The target is ribonuclease Z from a Flavobacteriales bacterium.

Target sequence: MKIEHSENFVIVKKDTNQLENFIISLETKINNQLRDKNMIIDLLDFSELTSDLLKLFLKLIVICQKSNNSFVIVNNHINLNEVSDEMMVVPTIQEAKDIVEMEIIERELGM

Starting nanobody, numbered sequentially along the chain: EVQLVESGGGLVQAGGSLRLSCVASGITFGNGINAWYRQPPGNERDWVATIYDDITVYADSVKGRFTVSRDNAKNTLYLQMNSLEPEDTATYYCWDNYHEIWGQGTLVTVSS

Structure prediction before any mutation:
């Protein structure tokens, strides 16, 4: 996995790892080095992603929600009609950045 | 000694059912990621199903027919296979992601 740090979020890219290995590594980092970070998960190179496979992220989403942090998934192949309402999936990195920045503002306003 | 041992494979007629078991020794499955894979004769190993905590996900080819589960008290991973088809013929492997180990496999043959 590749990690890019920015002021308000981190972008975590799945590169060549199997999805299961990526999930475990991500959980470890979210509980340690990336604790309390707003997360953008870049899955653009994962062409076989399905709405069922997205369920593997649910535990991580709950961890981030409990710490009042954003968790946005980036993929442009998935059928959004099949994605659970708990998940924020957008087709581009820029849209993910926009969502995170909007959510930060909303939290600062007590919304 | 650390190992995963699959059992429950065998010959079954199309439309039948089998339950595979994978018992871990030397390690504990816990709430981690465990999976079933299968390797059809002469083909590559294919992902079948994954369990992570209580979340289960399935390959499209087995969805609705196969169920993965885990009994942590028995340190055992299960694969319930229903409505079996000849295309399900393969050696089935148990996988523990945290320890990065495979079982030796159990052969399932589905006859028409």
């Amino acid at each position: 996995m590749k990690i890019e740090h920015s002021e308000n979020f981190v972008i975590v890219k799945k590169d060549t790892n199997q999805l299961e290995n990526f999930i475990i590594s991500l959980e470890t980092k979210i509980n340690n080095q990336l604790r309390d970070k707003n997360m953008i998960i870049d899955l653009l190179d994962f062409s076989e992603l399905t709405s069922d496979l997205l369920k593997l992220f649910l535990k991580l989403i709950v961890i981030c929600q409990k710490s009042n942090n954003s968790f946005v998934i980036v993929n442009n192949h998935i059928n959004l009609n099949e994605v659970s309402d708990e998940m924020m999936v957008v087709p581009t990195i820029q849209e993910a950045k926009d969502i995170v920045e909007m959510e930060i503002i909303e939290r600062e306003l007590g919304m | 000694e650390v190992q995963l041992v699959e059992s429950g494979g065998g010959l079954v007629q199309a439309g039948g059912s089998l339950r595979l078991s994978c018992v871990a020794s030397g390690i504990t499955f816990g709430n981690g990621i465990n999976a079933w894979y299968r390797q059809p004769p002469g083909n590559e190993r294919d992902w079948v199903a994954t369990i992570y905590d209580d979340i289960t996900v399935y390959a499209d080819s087995v969805k609705g027919r196969f169920t993965v589960s885990r009994d942590n008290a028995k340190n055992t991973l299960y694969l319930q296979m229903n409505s079996l088809e000849p295309e399900d013929t393969a050696t089935y492997y148990c996988w523990d992601n945290y320890h990065e180990i495979w079982g030796q496999g159990t052969l399932v043959t589905v006859s028409s």

All structures and changes in binding described here are computed predictions, not measurements.

## Variant 1: I33->N

The first replacement puts a polar amide in place of I33 in the binder's CDR1. The starting design has no reliable pose on the target, so I33 has no assignable contacts. Predicted affinity falls. The variant cannot be placed reliably either, leaving the loss unexplained, and the starting design remains the parent.

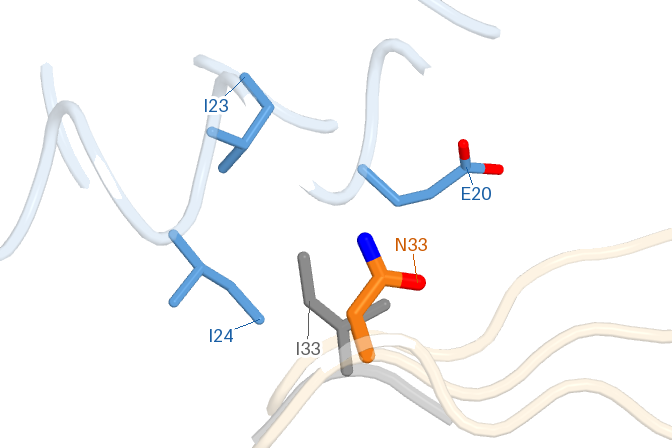
I33->N near target E20, I23 and I24, with the old side chain gray, the new one orange and target residues blue. Dashes in these pictures mark polar contacts in a single prediction; the description keeps to bonds found in a majority of the models.

## Variant 2: N97->T

In CDR3, N97, whose contacts are likewise unknown, becomes threonine. The result is a predicted gain. A defined pose emerges, with T97 resting against the target's helical residues E20, N21 and I24. Threonine probably suits this mixed surface because it is compact and offers both a hydroxyl and a methyl group. This variant becomes the parent.

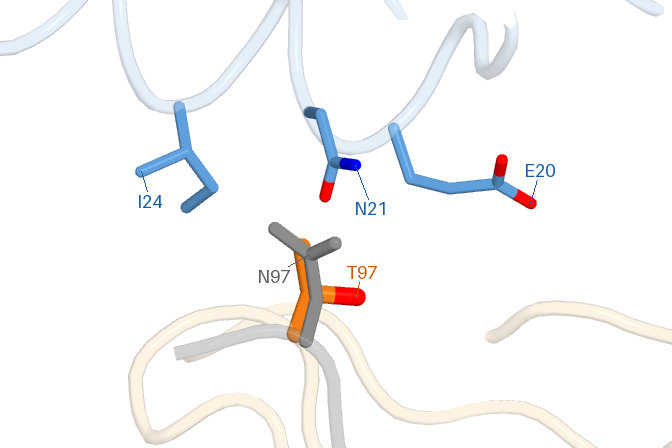
N97->T beside target E20, N21 and I24.

## Variant 3: W95->Y

CDR3 residue W95, which only grazes target Q18, gives way to tyrosine. Predicted binding is essentially unchanged. Y95 brushes target Q18 and N21, and the binder's framework residue Y37 gains a hydrogen bond to Q18. Neither ring at position 95 is closely engaged, which may explain the tie. The parent keeps W95.

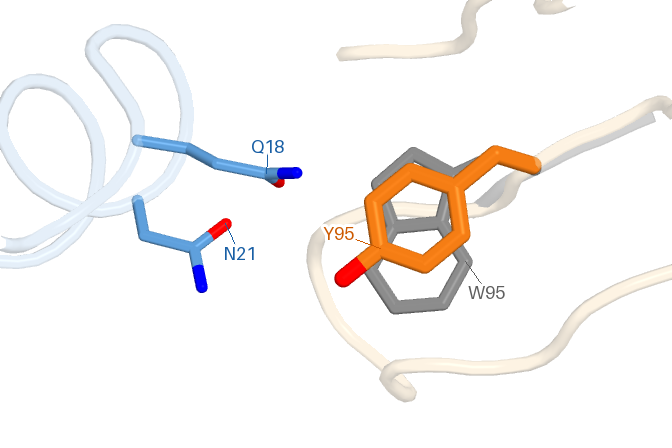
W95->Y with target Q18 and N21.

## Variant 4: E100->Y

Tyrosine replaces E100, a CDR3 residue with no persistent contact to the target. The variant underperforms in silico. Its pose becomes uncertain, an effect that the parent's contacts do not explain, and E100 stays.

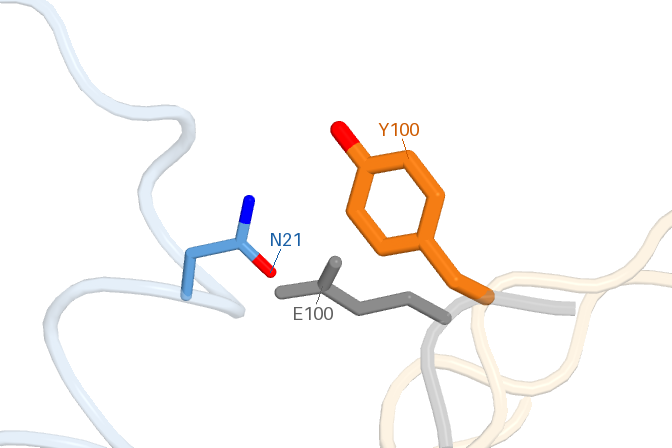
E100->Y near target N21.

## Variant 5: T50->S

In CDR2, T50 lies against target E20 and hydrogen-bonds to it. Serine keeps the hydroxyl but lacks the methyl group. The modelled interaction holds about level. S50 preserves the hydrogen bond without the packing, while binder D53 gains a salt bridge to target K59. The methyl group seems dispensable here, but the replacement is not adopted.

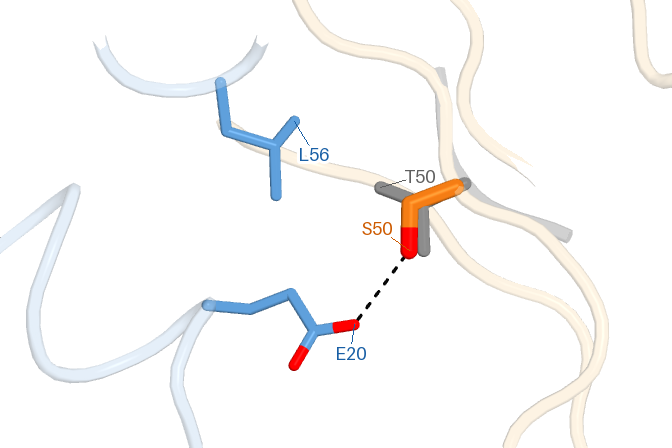
T50->S beside target E20 and L56.

## Variant 6: T97->Y and Y98->H

Two CDR3 neighbors change together: T97, which sits against target E20, N21 and I24, and Y98, which just reaches I24. The predicted loss is large, and the parent stands. No dependable pose remains. Tyrosine may be too bulky for the space threonine fills, although its effect cannot be separated from that of H98.

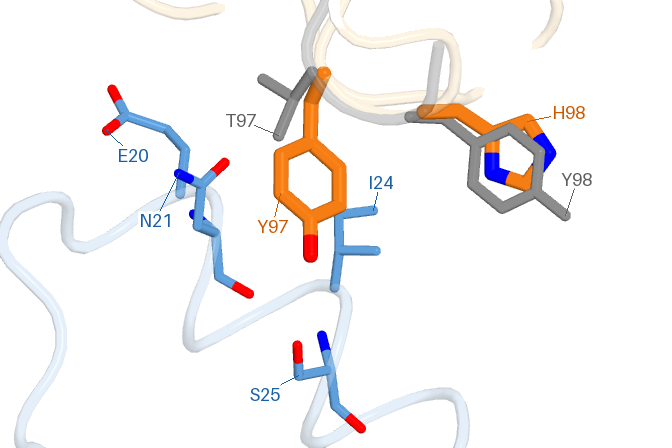
T97->Y and Y98->H overlaid on the parent's pose, with target E20, N21, I24 and S25.

## Variant 7: I33->V and Y52->R

Valine shortens I33, which now contacts target E20, I23 and I24. Arginine replaces CDR2 residue Y52, which nestles against target I23, L56 and K59 and hydrogen-bonds to E27. Predicted affinity falls sharply. The binder no longer has a clear placement, and both replacements are dropped. Reduced nonpolar contact at either position could be responsible, as could a positive charge near target K59.

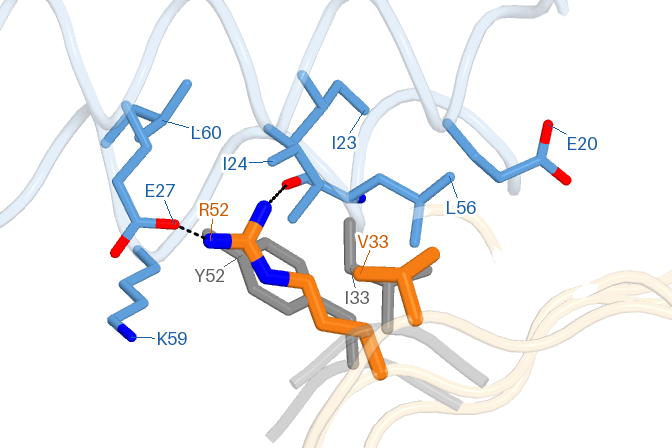
I33->V and Y52->R among target E20, I23, I24, E27, L56, K59 and L60.

## Variant 8: T50->K and W95->Y

Lysine replaces T50, the hydrogen-bond partner of target E20, and tyrosine again replaces W95 at the edge of target Q18. In silico, the variant roughly matches the parent. K50 forms a salt bridge with E20, and Y95 skims target N21. Elsewhere, binder Y37 hydrogen-bonds to E20, Y52 reaches target I24, and D53 pairs with target K59. Added contacts thus need not yield a predicted gain, and the parent is retained.

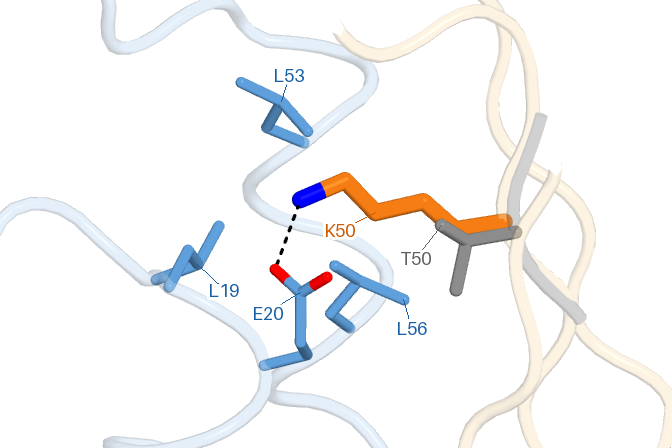
T50->K with target L19, E20, L53 and L56.

## Variant 9: Y52->S

Serine removes the ring through which binder Y52 meets target I23, L56 and K59 and presents a hydroxyl to E27. This variant is expected to be a much weaker binder. It lacks a trustworthy pose, probably because serine can neither cover the nonpolar patch nor reach E27. Y52 stays.

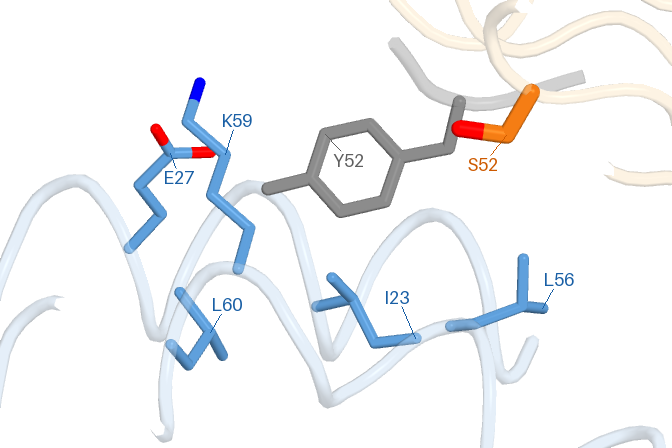
Y52->S facing target I23, E27, L56, K59 and L60.

## Variant 10: V57->A

CDR2 residue V57, which lies against target D52 and L56, is trimmed to alanine. The modelled interaction gets stronger. A57 keeps both contacts, binder Y37 gains hydrogen bonds to target Q18 and E20, and binder T50 now meets L56. The smaller side chain may let this whole face settle closer to the target. A57 is carried forward.

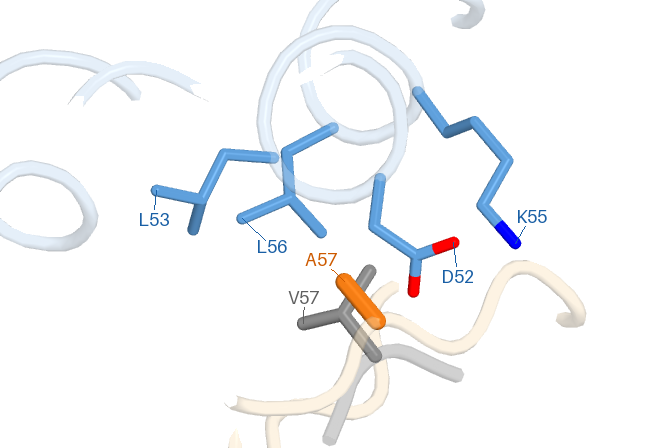
V57->A beside target D52, L53, K55 and L56.

## Variant 11: Y52->L and Y98->H

Leucine replaces Y52 at its site among target I23, E27, L56 and K59, and histidine replaces Y98, which in this parent presses against target I24. The pair brings a predicted loss. Of the tyrosine's partners, L52 retains only L56, and H98 hardly reaches I24, although binder D53 gains a salt bridge to K59. Thinner packing at either position may be the cause. Neither replacement is kept.

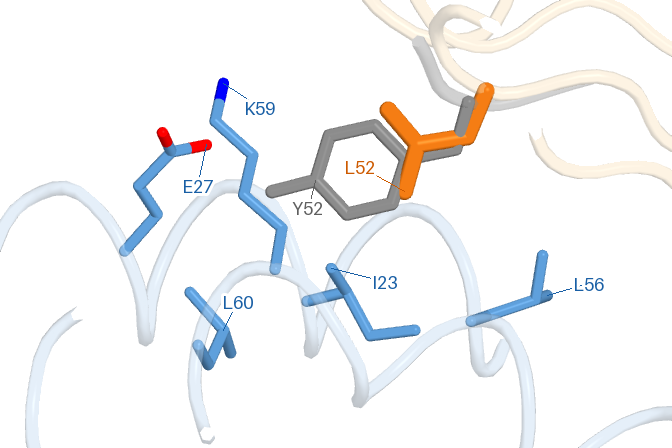
Y52->L with target I23, E27, L56, K59 and L60.

## Variant 12: E100->Y

Binder E100, still without a lasting target contact, becomes tyrosine in the parent carrying A57. Predicted affinity falls again. Y100 makes only glancing contact with target N21, which does not account for the loss. The glutamate might matter through its charge or its influence on the loop, and it is retained.

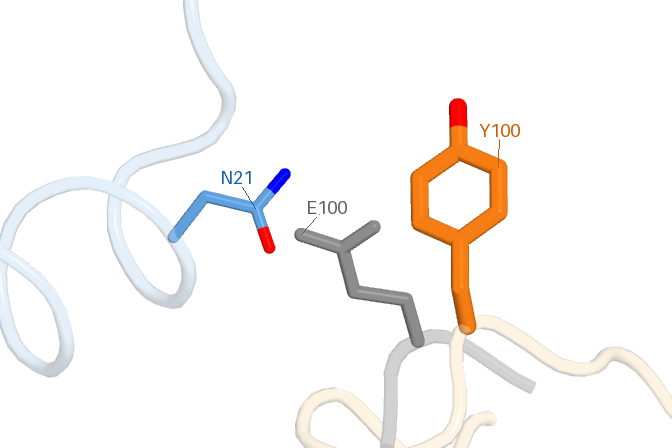
E100->Y beside target N21.

## Variant 13: T50->K

This time lysine is introduced alone, replacing a T50 that hydrogen-bonds to target E20 and touches L56. The variant outperforms the parent in silico and takes its place. K50 forms a salt bridge with E20 and lies along target E20, L53 and L56. Binder Y52 adds contact with target I24, and binder D53 packs and pairs with target K59. Meanwhile, Y37 loses its bond to target Q18, and T97 leaves I24.

Lysine plausibly fits because its hydrocarbon stem covers the leucines while its charged tip meets the glutamate. That packing is absent in variant 8, which has V57 and Y95, so the benefit appears to depend on the surrounding residues.

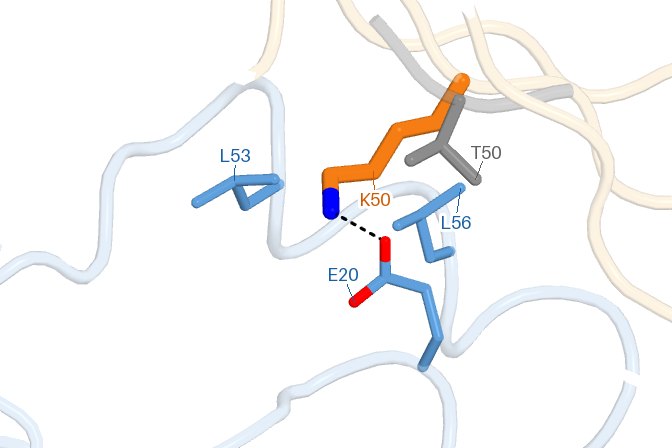
T50->K among target E20, L53 and L56.

## Variant 14: W95->Y and Y98->P

In CDR3, tyrosine replaces W95, now in marginal contact with target E20, and proline replaces Y98, now without a regular partner. The predicted gain is large, and both replacements enter the parent. Y95 fits against target E20 and N21 and hydrogen-bonds to N21. Binder Y37 gains packing against E20 and binder E100 against N21, while K50 and D53 lose their packing against target E20 and K59, respectively.

Proline restricts the backbone and may hold the loop where Y95 can engage. W95->Y makes no evident difference in earlier backgrounds and Y98->P is not tested alone, so the credit belongs to the pair.

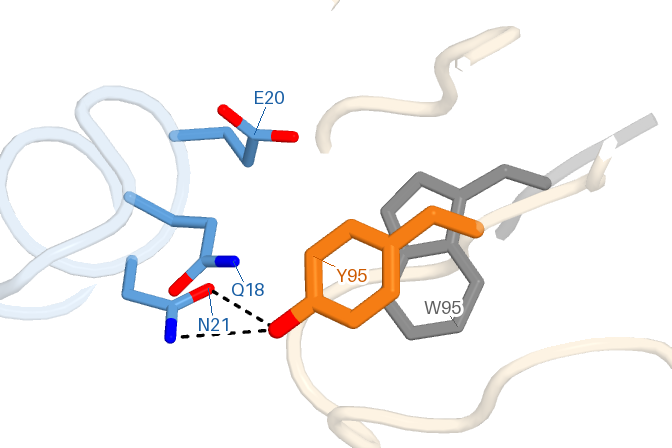
W95->Y beside target Q18, E20 and N21.

## Variant 15: Y58->H

Histidine replaces CDR2 residue Y58, which makes a backbone hydrogen bond to target D52. Predicted affinity scarcely moves. H58 makes the same bond, and binder K50 regains packing against target E20. A backbone contact probably depends little on the side chain attached. The parent keeps Y58.

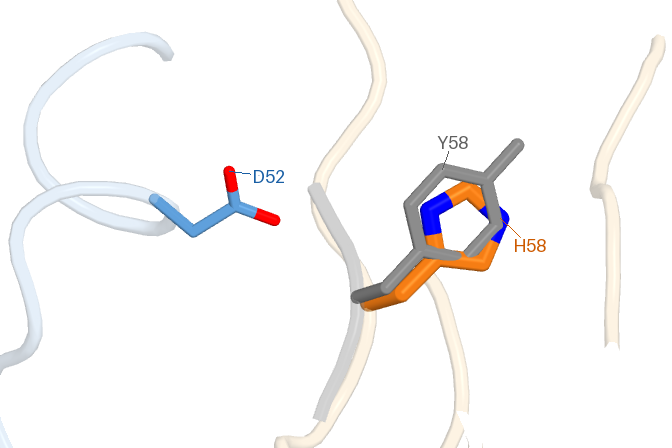
Y58->H near target D52.

## Variant 16: Y52->E

Binder Y52, now covering target I23, I24, L56 and K59 and still bonded to E27, becomes glutamate. The modelled interaction gets far weaker, and no convincing pose survives. As with serine, losing the ring is a likely cause, perhaps compounded by repulsion from E27. The replacement is discarded.

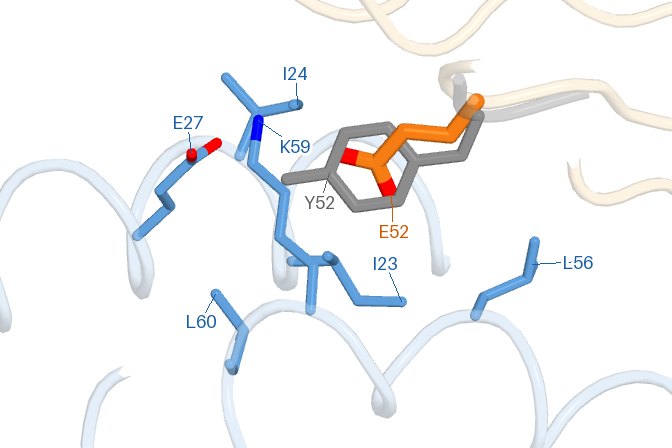
Y52->E overlaid on the parent's pose, with target I23, I24, E27, L56, K59 and L60.

## Variant 17: T97->F

Phenylalanine replaces T97 where it meets target E20 and N21. The variant is expected to be a weaker binder. F97 keeps those contacts and adds target I24, and binder K50 and D53 regain packing. However, Y95 loses its packing and hydrogen bond with N21, bonding to target Q18 instead, and Y37 no longer packs against E20. The larger ring seems to gain contact at its neighbors' expense, so T97 stays.

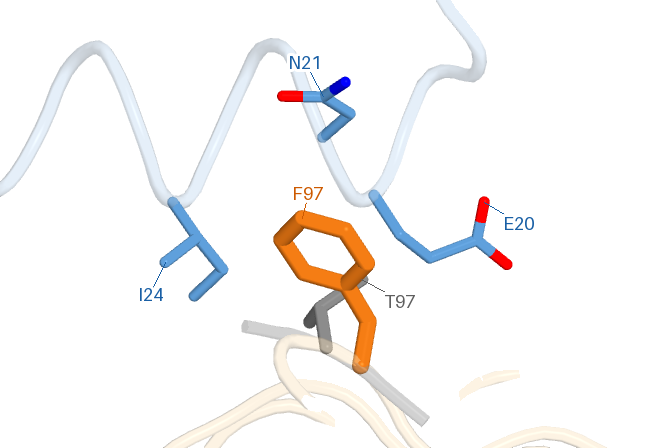
T97->F with target E20, N21 and I24.

## The final design and what the target favors

The best design is variant 14, which carries T50->K, V57->A, W95->Y, N97->T and Y98->P. It far outperforms the starting nanobody in silico, and its interface is predicted with confidence.

Final sequence: EVQLVESGGGLVQAGGSLRLSCVASGITFGNGINAWYRQPPGNERDWVAKIYDDITAYADSVKGRFTVSRDNAKNTLYLQMNSLEPEDTATYYCYDTPHEIWGQGTLVTVSS

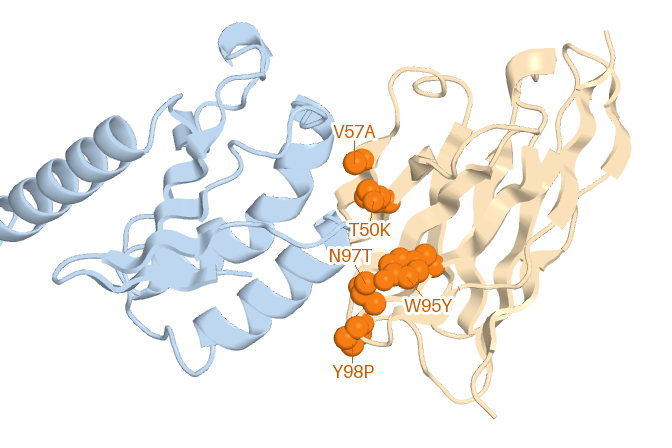
The final complex, with the target pale blue, the binder pale orange and side chains that differ from the start as orange spheres.

The predictions favor a binder that covers the nonpolar side chains of the target's helices while pairing with the polar groups among them. In CDR2, they favor tyrosine at 52, spanning target I23, I24, L56 and K59 and bonding to E27. They also favor a small alanine at 57, against target D52, L53 and L56, and in that setting lysine at 50, crossing the leucines to reach target E20. In CDR3, the preference is for a compact threonine at 97 and tyrosine at 95, both against target E20 and N21, with Y95 accompanied by proline at 98.

Unchanged residues complete the modelled interface. Binder I33 supplies nonpolar contact with target E20, I23 and I24, as W47 does with target L53 and I55 with target K55 and L58. Binder Y37 hydrogen-bonds to E20, while binder D53 and K63 form salt bridges with target K59 and D52, respectively. Binder T56 and Y58 contribute backbone hydrogen bonds, and position 58 tolerates histidine.

The predictions disfavor small or charged residues at binder position 52, bulky rings at 97, tyrosine at 100 and, in the starting design, asparagine at 33. Extra contacts alone are a poor guide, since the favored side chains appear to be those that also leave their neighbors well seated.